Designing a minibinder for an EthD family reductase

The target is an EthD family reductase from Acidobacteriota, possibly one domain of it.

Target sequence: MKSQEEHGMQRVTVLYPNAADTKFDFDYYLAKHVPWVAGLVGQKIEVRRGIASVSGSRAAFICVATIFIESAEQFKAVFAEHGAKILADIPNYTNSQPFVQIDEVLQG

Starting binder sequence: NKLSEEEADRVAKYLFLQEVRLAMYRLRNGGDPEEVIREAVEALREYADMFGKIPSLRRKLYEKAREIKAFLEKLTQ

Predicted starting complex, target first:
């Protein structure tokens, strides 16, 4: 038995930093990139636009995306097969270089 | 899943910079420099193995794994 069968739903969290020169084409991202990746993963992707920090200053991340996944193993298999092309598409919508991490949902 | 040489360069450079940013974040938050550097090197090697079906990208990522070690060692000295 794999230990991941005992864990709850997992997520890939994608965080696009918001530097002063950051540009982000949400129209391309939502119309092209996200539906494509969602199709490869077979799961939904939630996309959020950074509005502001709590202090009122510029949001630290211009965009935060959550890829719903069943397991890190399933995601890594999809990423091994398609990930290079997914990463190569990033310049088509942003000059931001995202952080990407895999999370486990501990409380929904 | 084929990449042009230019795309492979961009992906390798992207992953190098991603690992540098993670390493700097970990150092700022009290991470042990030797462990942070080891994790960054291993991450790029793991990406190289993951993308093994794309030989140019695999090769570039192994090169980046060597480069990130030297780069981060200078930043922490």
């Amino acid at each position: 038995m794999k230990s991941q069968e005992e864990h709850g739903m997992q997520r890939v969290t994608v965080l696009y930093p918001n530097a002063a020169d950051t540009k982000f084409d949400f129209d391309y991202y939502l119309a092209k990139h996200v539906p494509w990746v969602a199709g490869l993963v077979g799961q939904k992707i939630e996309v959020r636009r950074g509005i502001a920090s709590v202090s009122g200053s510029r949001a630290a991340f211009i965009c935060v995306a959550t890829i719903f996944i069943e397991s890190a193993e399933q995601f890594k298999a999809v990423f091994a097969e398609h990930g290079a092309k997914i990463l190569a598409d990033i310049p088509n919508y942003t000059n931001s270089q995202p952080f990407v991490q895999i999370d486990e949902v501990l409380q929904g | 899943n084929k990449l042009s040489e230019e795309e492979a360069d961009r992906v390798a450079k992207y992953l190098f910079l991603q690992e540098v940013r993670l390493a700097m974040y970990r150092l700022r938050n009290g991470g042990d420099p030797e462990e942070v550097i080891r994790e960054a090197v291993e991450a790029l090697r793991e990406y190289a193995d993951m993308f093994g079906k794309i030989p140019s990208l695999r090769r570039k990522l192994y090169e980046k794994a060597r480069e990130i070690k030297a780069f981060l060692e200078k930043l922490t000295q």

All structures and binding effects here are model predictions, not experimental findings.

Phe51, in the binder's second helix, rests against the target's Phe79, Ala80, Gly83 and Ala84. Would tyrosine in place of Phe51 be a step backward? Yes, predicted binding worsens, so the starting design remains our baseline. The tyrosine hydrogen-bonds to the backbone of target Phe79 but no longer packs against that residue. A polar hydroxyl probably suits this nonpolar patch poorly.

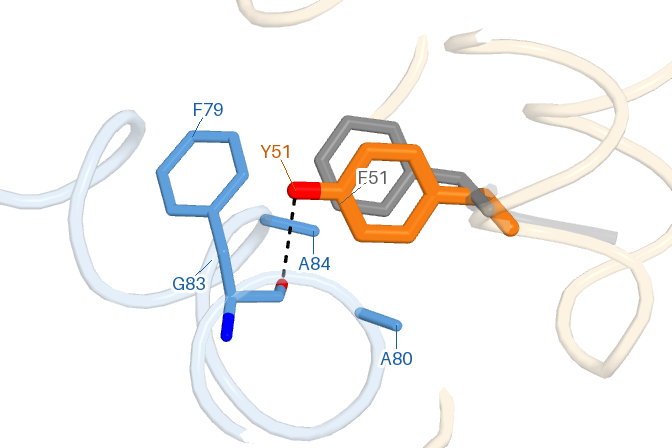
Tyrosine in place of Phe51 near target Phe79, Ala80, Gly83 and Ala84, with the old side chain gray, the new one orange and target residues blue. Dashes in these pictures mark polar contacts in a single prediction; the discussion ignores those that don't recur across predictions.

Leu3, in the binder's opening loop, touches target Ala84 and Lys85. Assume we introduce phenylalanine in place of Leu3. Is binding predicted to drop? No, it stays about level, and the baseline stands. The ring also reaches target Ala88, apparently to little benefit.

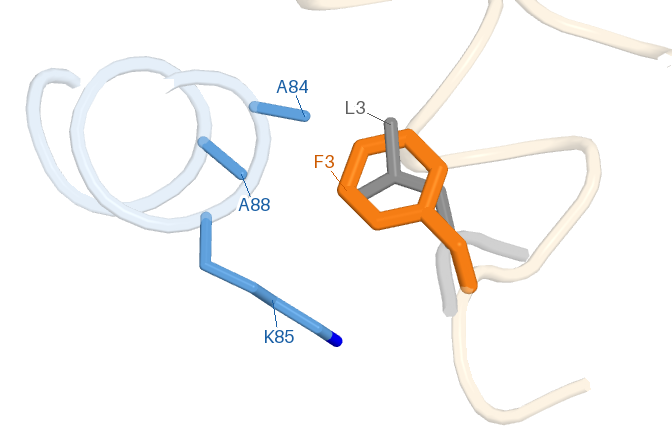
Phenylalanine in place of Leu3, with target Ala84, Lys85 and Ala88.

Leu57, in the binder's third helix, only grazes target Ala84. Does tyrosine in place of Leu57 push affinity up or down? Down, the model predicts, so leucine stays. Tyrosine packs against Ala84, but binder Glu7 loses its salt bridge to target Lys85. The larger ring may disturb its neighbors.

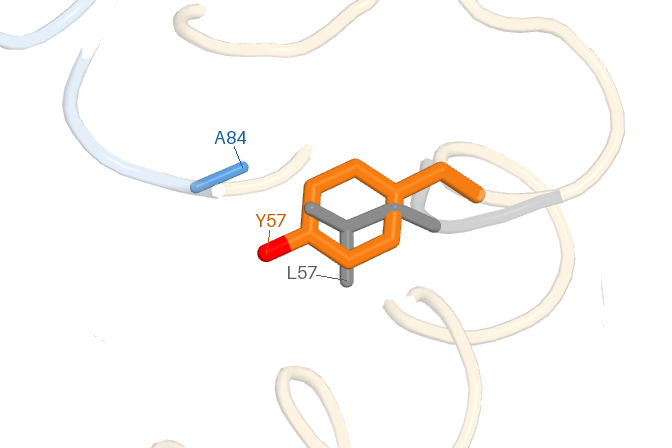
Tyrosine in place of Leu57, with target Ala84.

Met50, in the binder's second helix, lies against target Phe79 and Ala80. What would you expect phenylalanine in place of Met50 to do to binding, if anything? It is predicted to weaken it, and we keep methionine. The ring retains both contacts and adds target Lys76, but may fit less comfortably than a flexible chain.

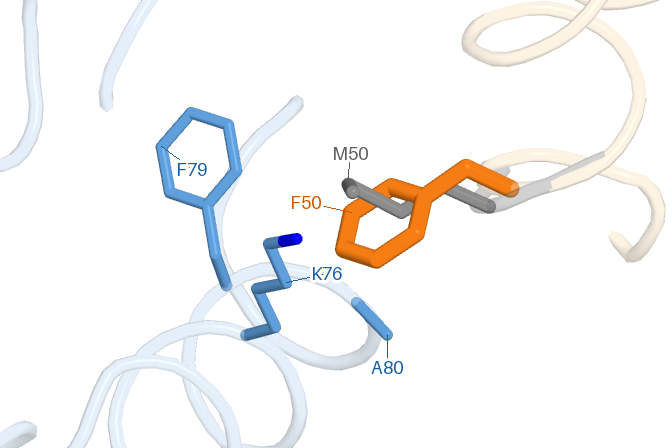
Phenylalanine in place of Met50, with target Lys76, Phe79 and Ala80.

Tyr14, in the binder's first helix, touches target Leu87, Ile90, Gln97 and Pro98. Would a variant with isoleucine in place of Tyr14 beat the baseline? Yes, by a wide predicted margin, and it becomes the new baseline. Isoleucine packs against target Leu87 and Pro91. Binder Arg10 now reaches Pro91 too, and binder Tyr25 meets target Phe99, though Glu7 and Arg10 lose their contacts with target Ala88. A compact hydrophobic residue plausibly lets the whole helix settle better.

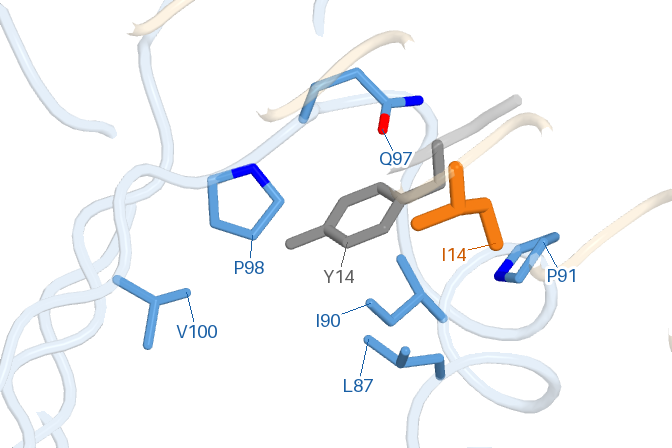
Isoleucine in place of Tyr14, with target Leu87, Ile90, Pro91, Gln97 and Pro98.

Return to binder Leu57 and its glancing contact with target Ala84. How does alanine in place of Leu57 compare with the baseline? It falls far short in predicted affinity and is set aside. Alanine makes no lasting target contact, and binder Phe51 loses target Ala80, although Arg10 and Ile14 gain contacts. With both larger and smaller residues faring worse, leucine may be the right size to brace the binder behind its interface.

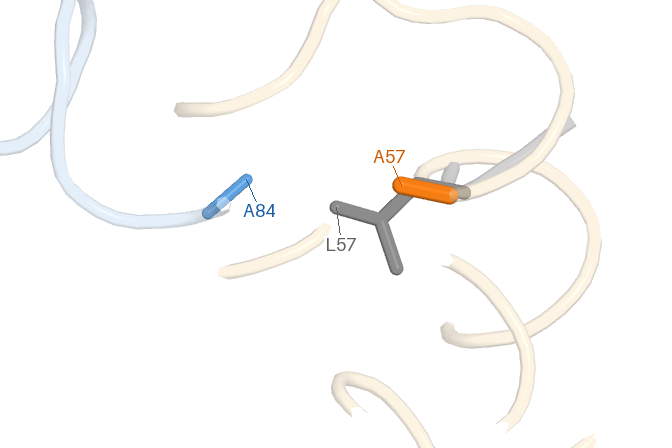
Alanine in place of Leu57, with target Ala84.

Gln18, in the binder's first helix, leans on target Pro98. Would tyrosine in place of Gln18 set us back? Yes, predicted binding worsens sharply, so the baseline holds. Tyrosine keeps Pro98, adds target Phe99 and hydrogen-bonds to the backbone of target Val100. However, binder Leu22 and Tyr25 lose Phe99, and binder Arg21 loses target Pro17. The ring seems to gain its contacts at the expense of those farther along the helix.

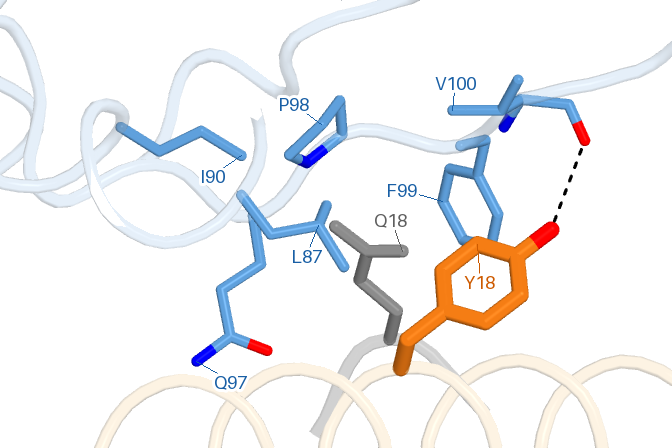
Tyrosine in place of Gln18, with target Pro98, Phe99 and Val100 among the residues drawn.

Lys2, in the binder's opening loop, hydrogen-bonds through its backbone to target Lys85. Suppose we put leucine in place of Lys2. Is binding predicted to fall? No, it holds roughly steady, and lysine stays. The bond survives, presumably because it does not depend on the side chain.

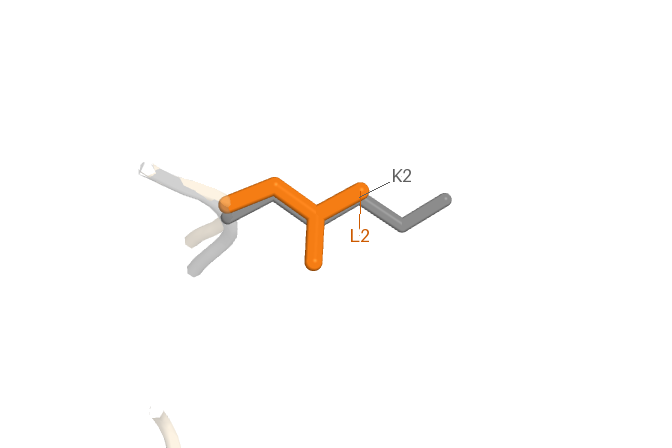
Leucine in place of Lys2, with no target residue near enough to be drawn.

Binder Ile14 sits against target Leu87 and Pro91. Which way does arginine in place of Ile14 move affinity? Steeply down, in the prediction, so isoleucine remains. Arginine touches target Ile90 and Gln97 and hydrogen-bonds to Gln97 and the backbone of Ser96. It gives up both original contacts, while binder Arg10 loses Pro91 and binder Val11 loses target Ala84. The polar bonds probably cannot repay the loss of snug hydrophobic packing.

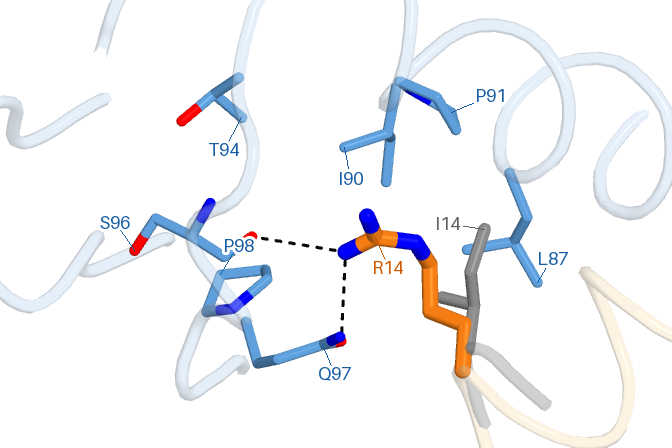
Arginine in place of Ile14, with target Leu87, Ile90, Pro91, Ser96 and Gln97.

Consider binder Met50 again, on target Phe79 and Ala80. What do you expect from lysine in place of Met50? Predicted binding is much weaker, and methionine stays. Lysine touches the same residues, while binder Ile14 gains target Ile90 and binder Val11 loses target Ala84. These shifts hardly explain so large a drop; putting a charge against a nonpolar surface may be the cost.

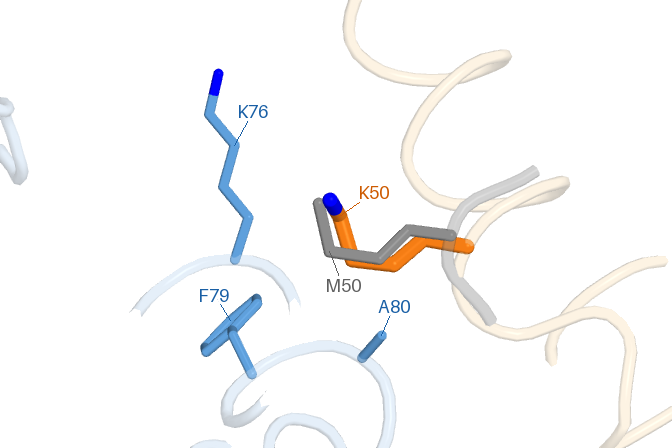
Lysine in place of Met50, with target Lys76, Phe79 and Ala80.

This round starts from binder Ile14, still on target Leu87 and Pro91. If we built the variant with methionine in place of Ile14, would it beat the baseline? Probably not; it is predicted to fall short, and we leave it behind. Methionine touches target Ile90 and Pro91 and makes a backbone hydrogen bond with Gln97, but binder Arg10, Val11 and Leu17 lose target Pro91, Ala84 and Gln97, respectively. Hydrophobicity alone seems insufficient, and the short, branched shape probably matters.

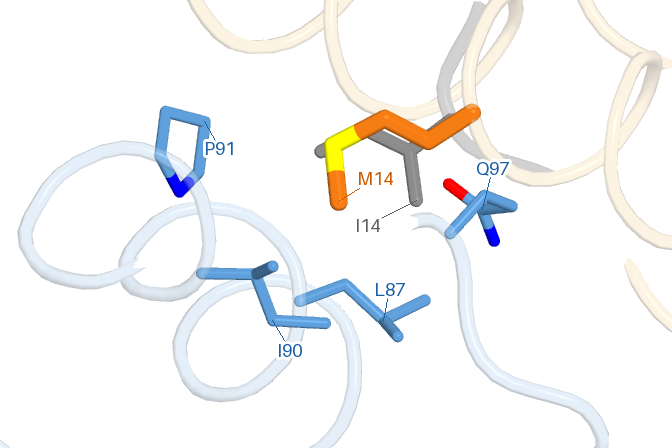
Methionine in place of Ile14, with target Leu87, Ile90, Pro91 and Gln97.

Next door, binder Leu15 contacts target Leu87. How does phenylalanine in place of Leu15 measure up? Its predicted affinity is far below that of the baseline, which we keep. The ring retains Leu87 and adds target Phe79, so the contacts do not explain the loss. It may simply be too bulky here.

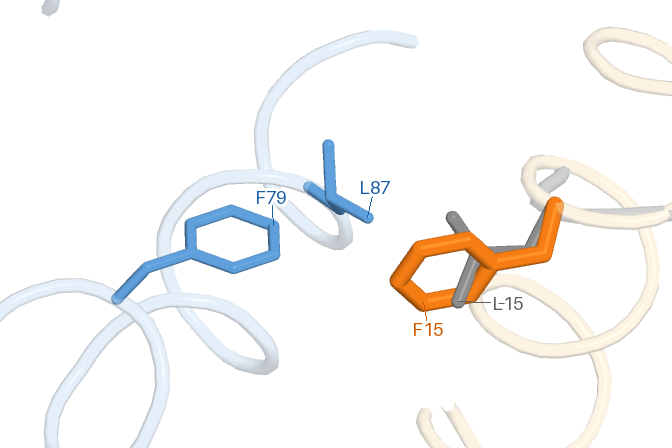
Phenylalanine in place of Leu15, with target Phe79 and Leu87.

Back to binder Gln18, resting on target Pro98. Would methionine in place of Gln18 be a step backward? No, it is a predicted step forward, and it joins Ile14 in the new baseline. The contact is still with Pro98. Methionine likely offers the proline ring a less polar partner than glutamine, without the bulk of tyrosine.

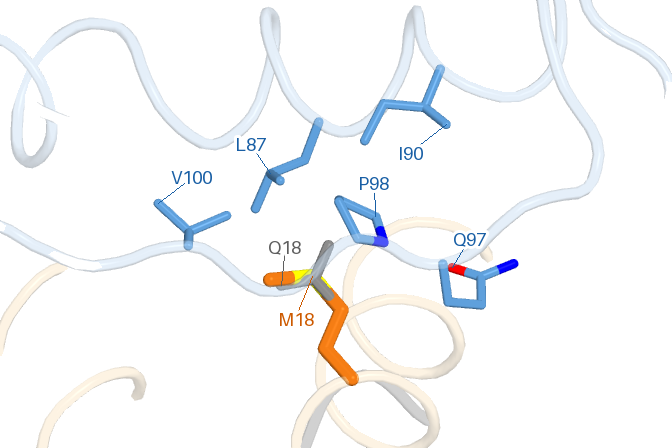
Methionine in place of Gln18, with target Pro98 among the residues drawn.

Arg10, in the binder's first helix, now hydrogen-bonds to the backbone of target Ala88 and touches Pro91. Assume asparagine in place of Arg10. Is binding predicted to drop? No, it stays about even, and we retain arginine. Asparagine has no persistent contact with the target, which suggests that arginine's contacts contribute little overall.

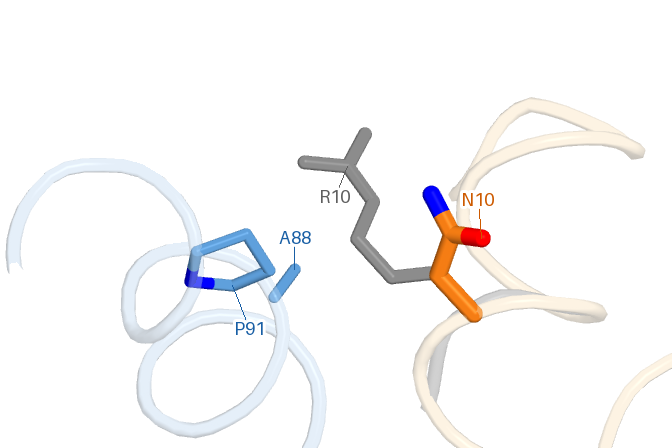
Asparagine in place of Arg10, with target Ala88 and Pro91.

In the current baseline, binder Ile14 touches target Ile90 and Pro91. Does tryptophan in place of Ile14 send affinity up or down? The prediction is down, so isoleucine stays. Tryptophan keeps both contacts and extends to target Asn95, Ser96 and Gln97, while binder Arg21 hydrogen-bonds to Gln97 and binder Phe51 gains target Leu87. These gains do not account for the decline. Like tyrosine, arginine and methionine, it may be too long for the helix to sit well.

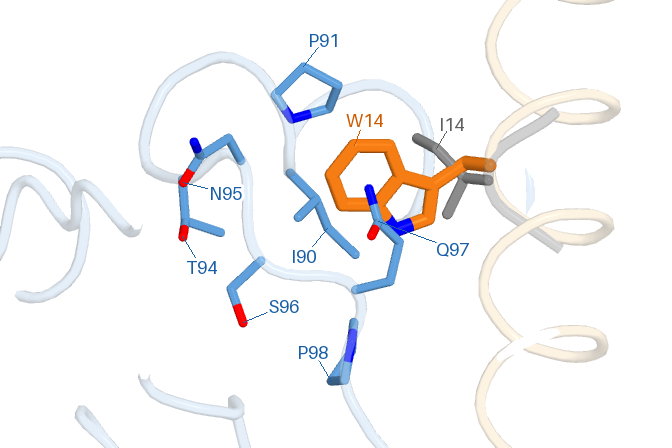
Tryptophan in place of Ile14, with target Ile90, Pro91, Asn95, Ser96 and Gln97.

Leu17, in the binder's first helix, lies against target Gln97. What, if anything, would glycine in place of Leu17 do to binding? Little or nothing, the model predicts, and leucine is kept. Glycine only brushes Gln97, so the original contact appears dispensable.

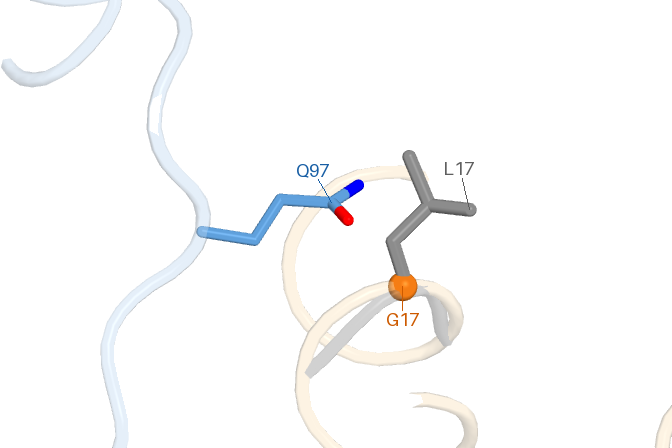
Glycine in place of Leu17, with target Gln97.

The best design overall carries isoleucine in place of Tyr14 and methionine in place of Gln18. It is predicted to bind far better than the starting design, with a confidently modelled interface.

Final binder sequence: NKLSEEEADRVAKILFLMEVRLAMYRLRNGGDPEEVIREAVEALREYADMFGKIPSLRRKLYEKAREIKAFLEKLTQ

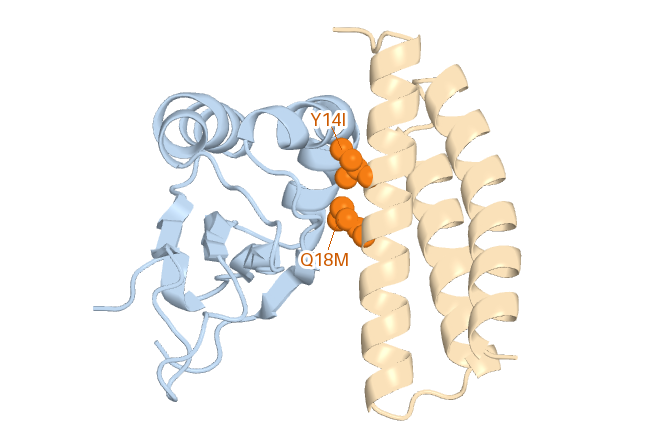
The final complex, with the target pale blue, the binder pale orange and the side chains that differ from the start as orange spheres.

So what does this target want from a binder? The predictions favor well-fitted nonpolar side chains along two stretches. On the target's helical surface from Phe79 to Pro91, they favor compact, branched isoleucine at binder position 14, leucine at 15, flexible, uncharged methionine at 50 and phenylalanine at 51, with Leu57 as likely support. Along target Pro98 and Phe99, they favor methionine at binder position 18, leaving Arg21, Leu22 and Tyr25 to cover Phe99, though those three were never varied.

Binder positions 2, 3, 10 and 17 each tolerate the edit tried. The predictions argue against long or bulky residues at 14, aromatic rings at 15, 18, 50 and 57, positive charge at 14 or 50, a hydroxyl at 51, and shrinking 57 to alanine. Here they reward fit more than extra contacts or hydrogen bonds.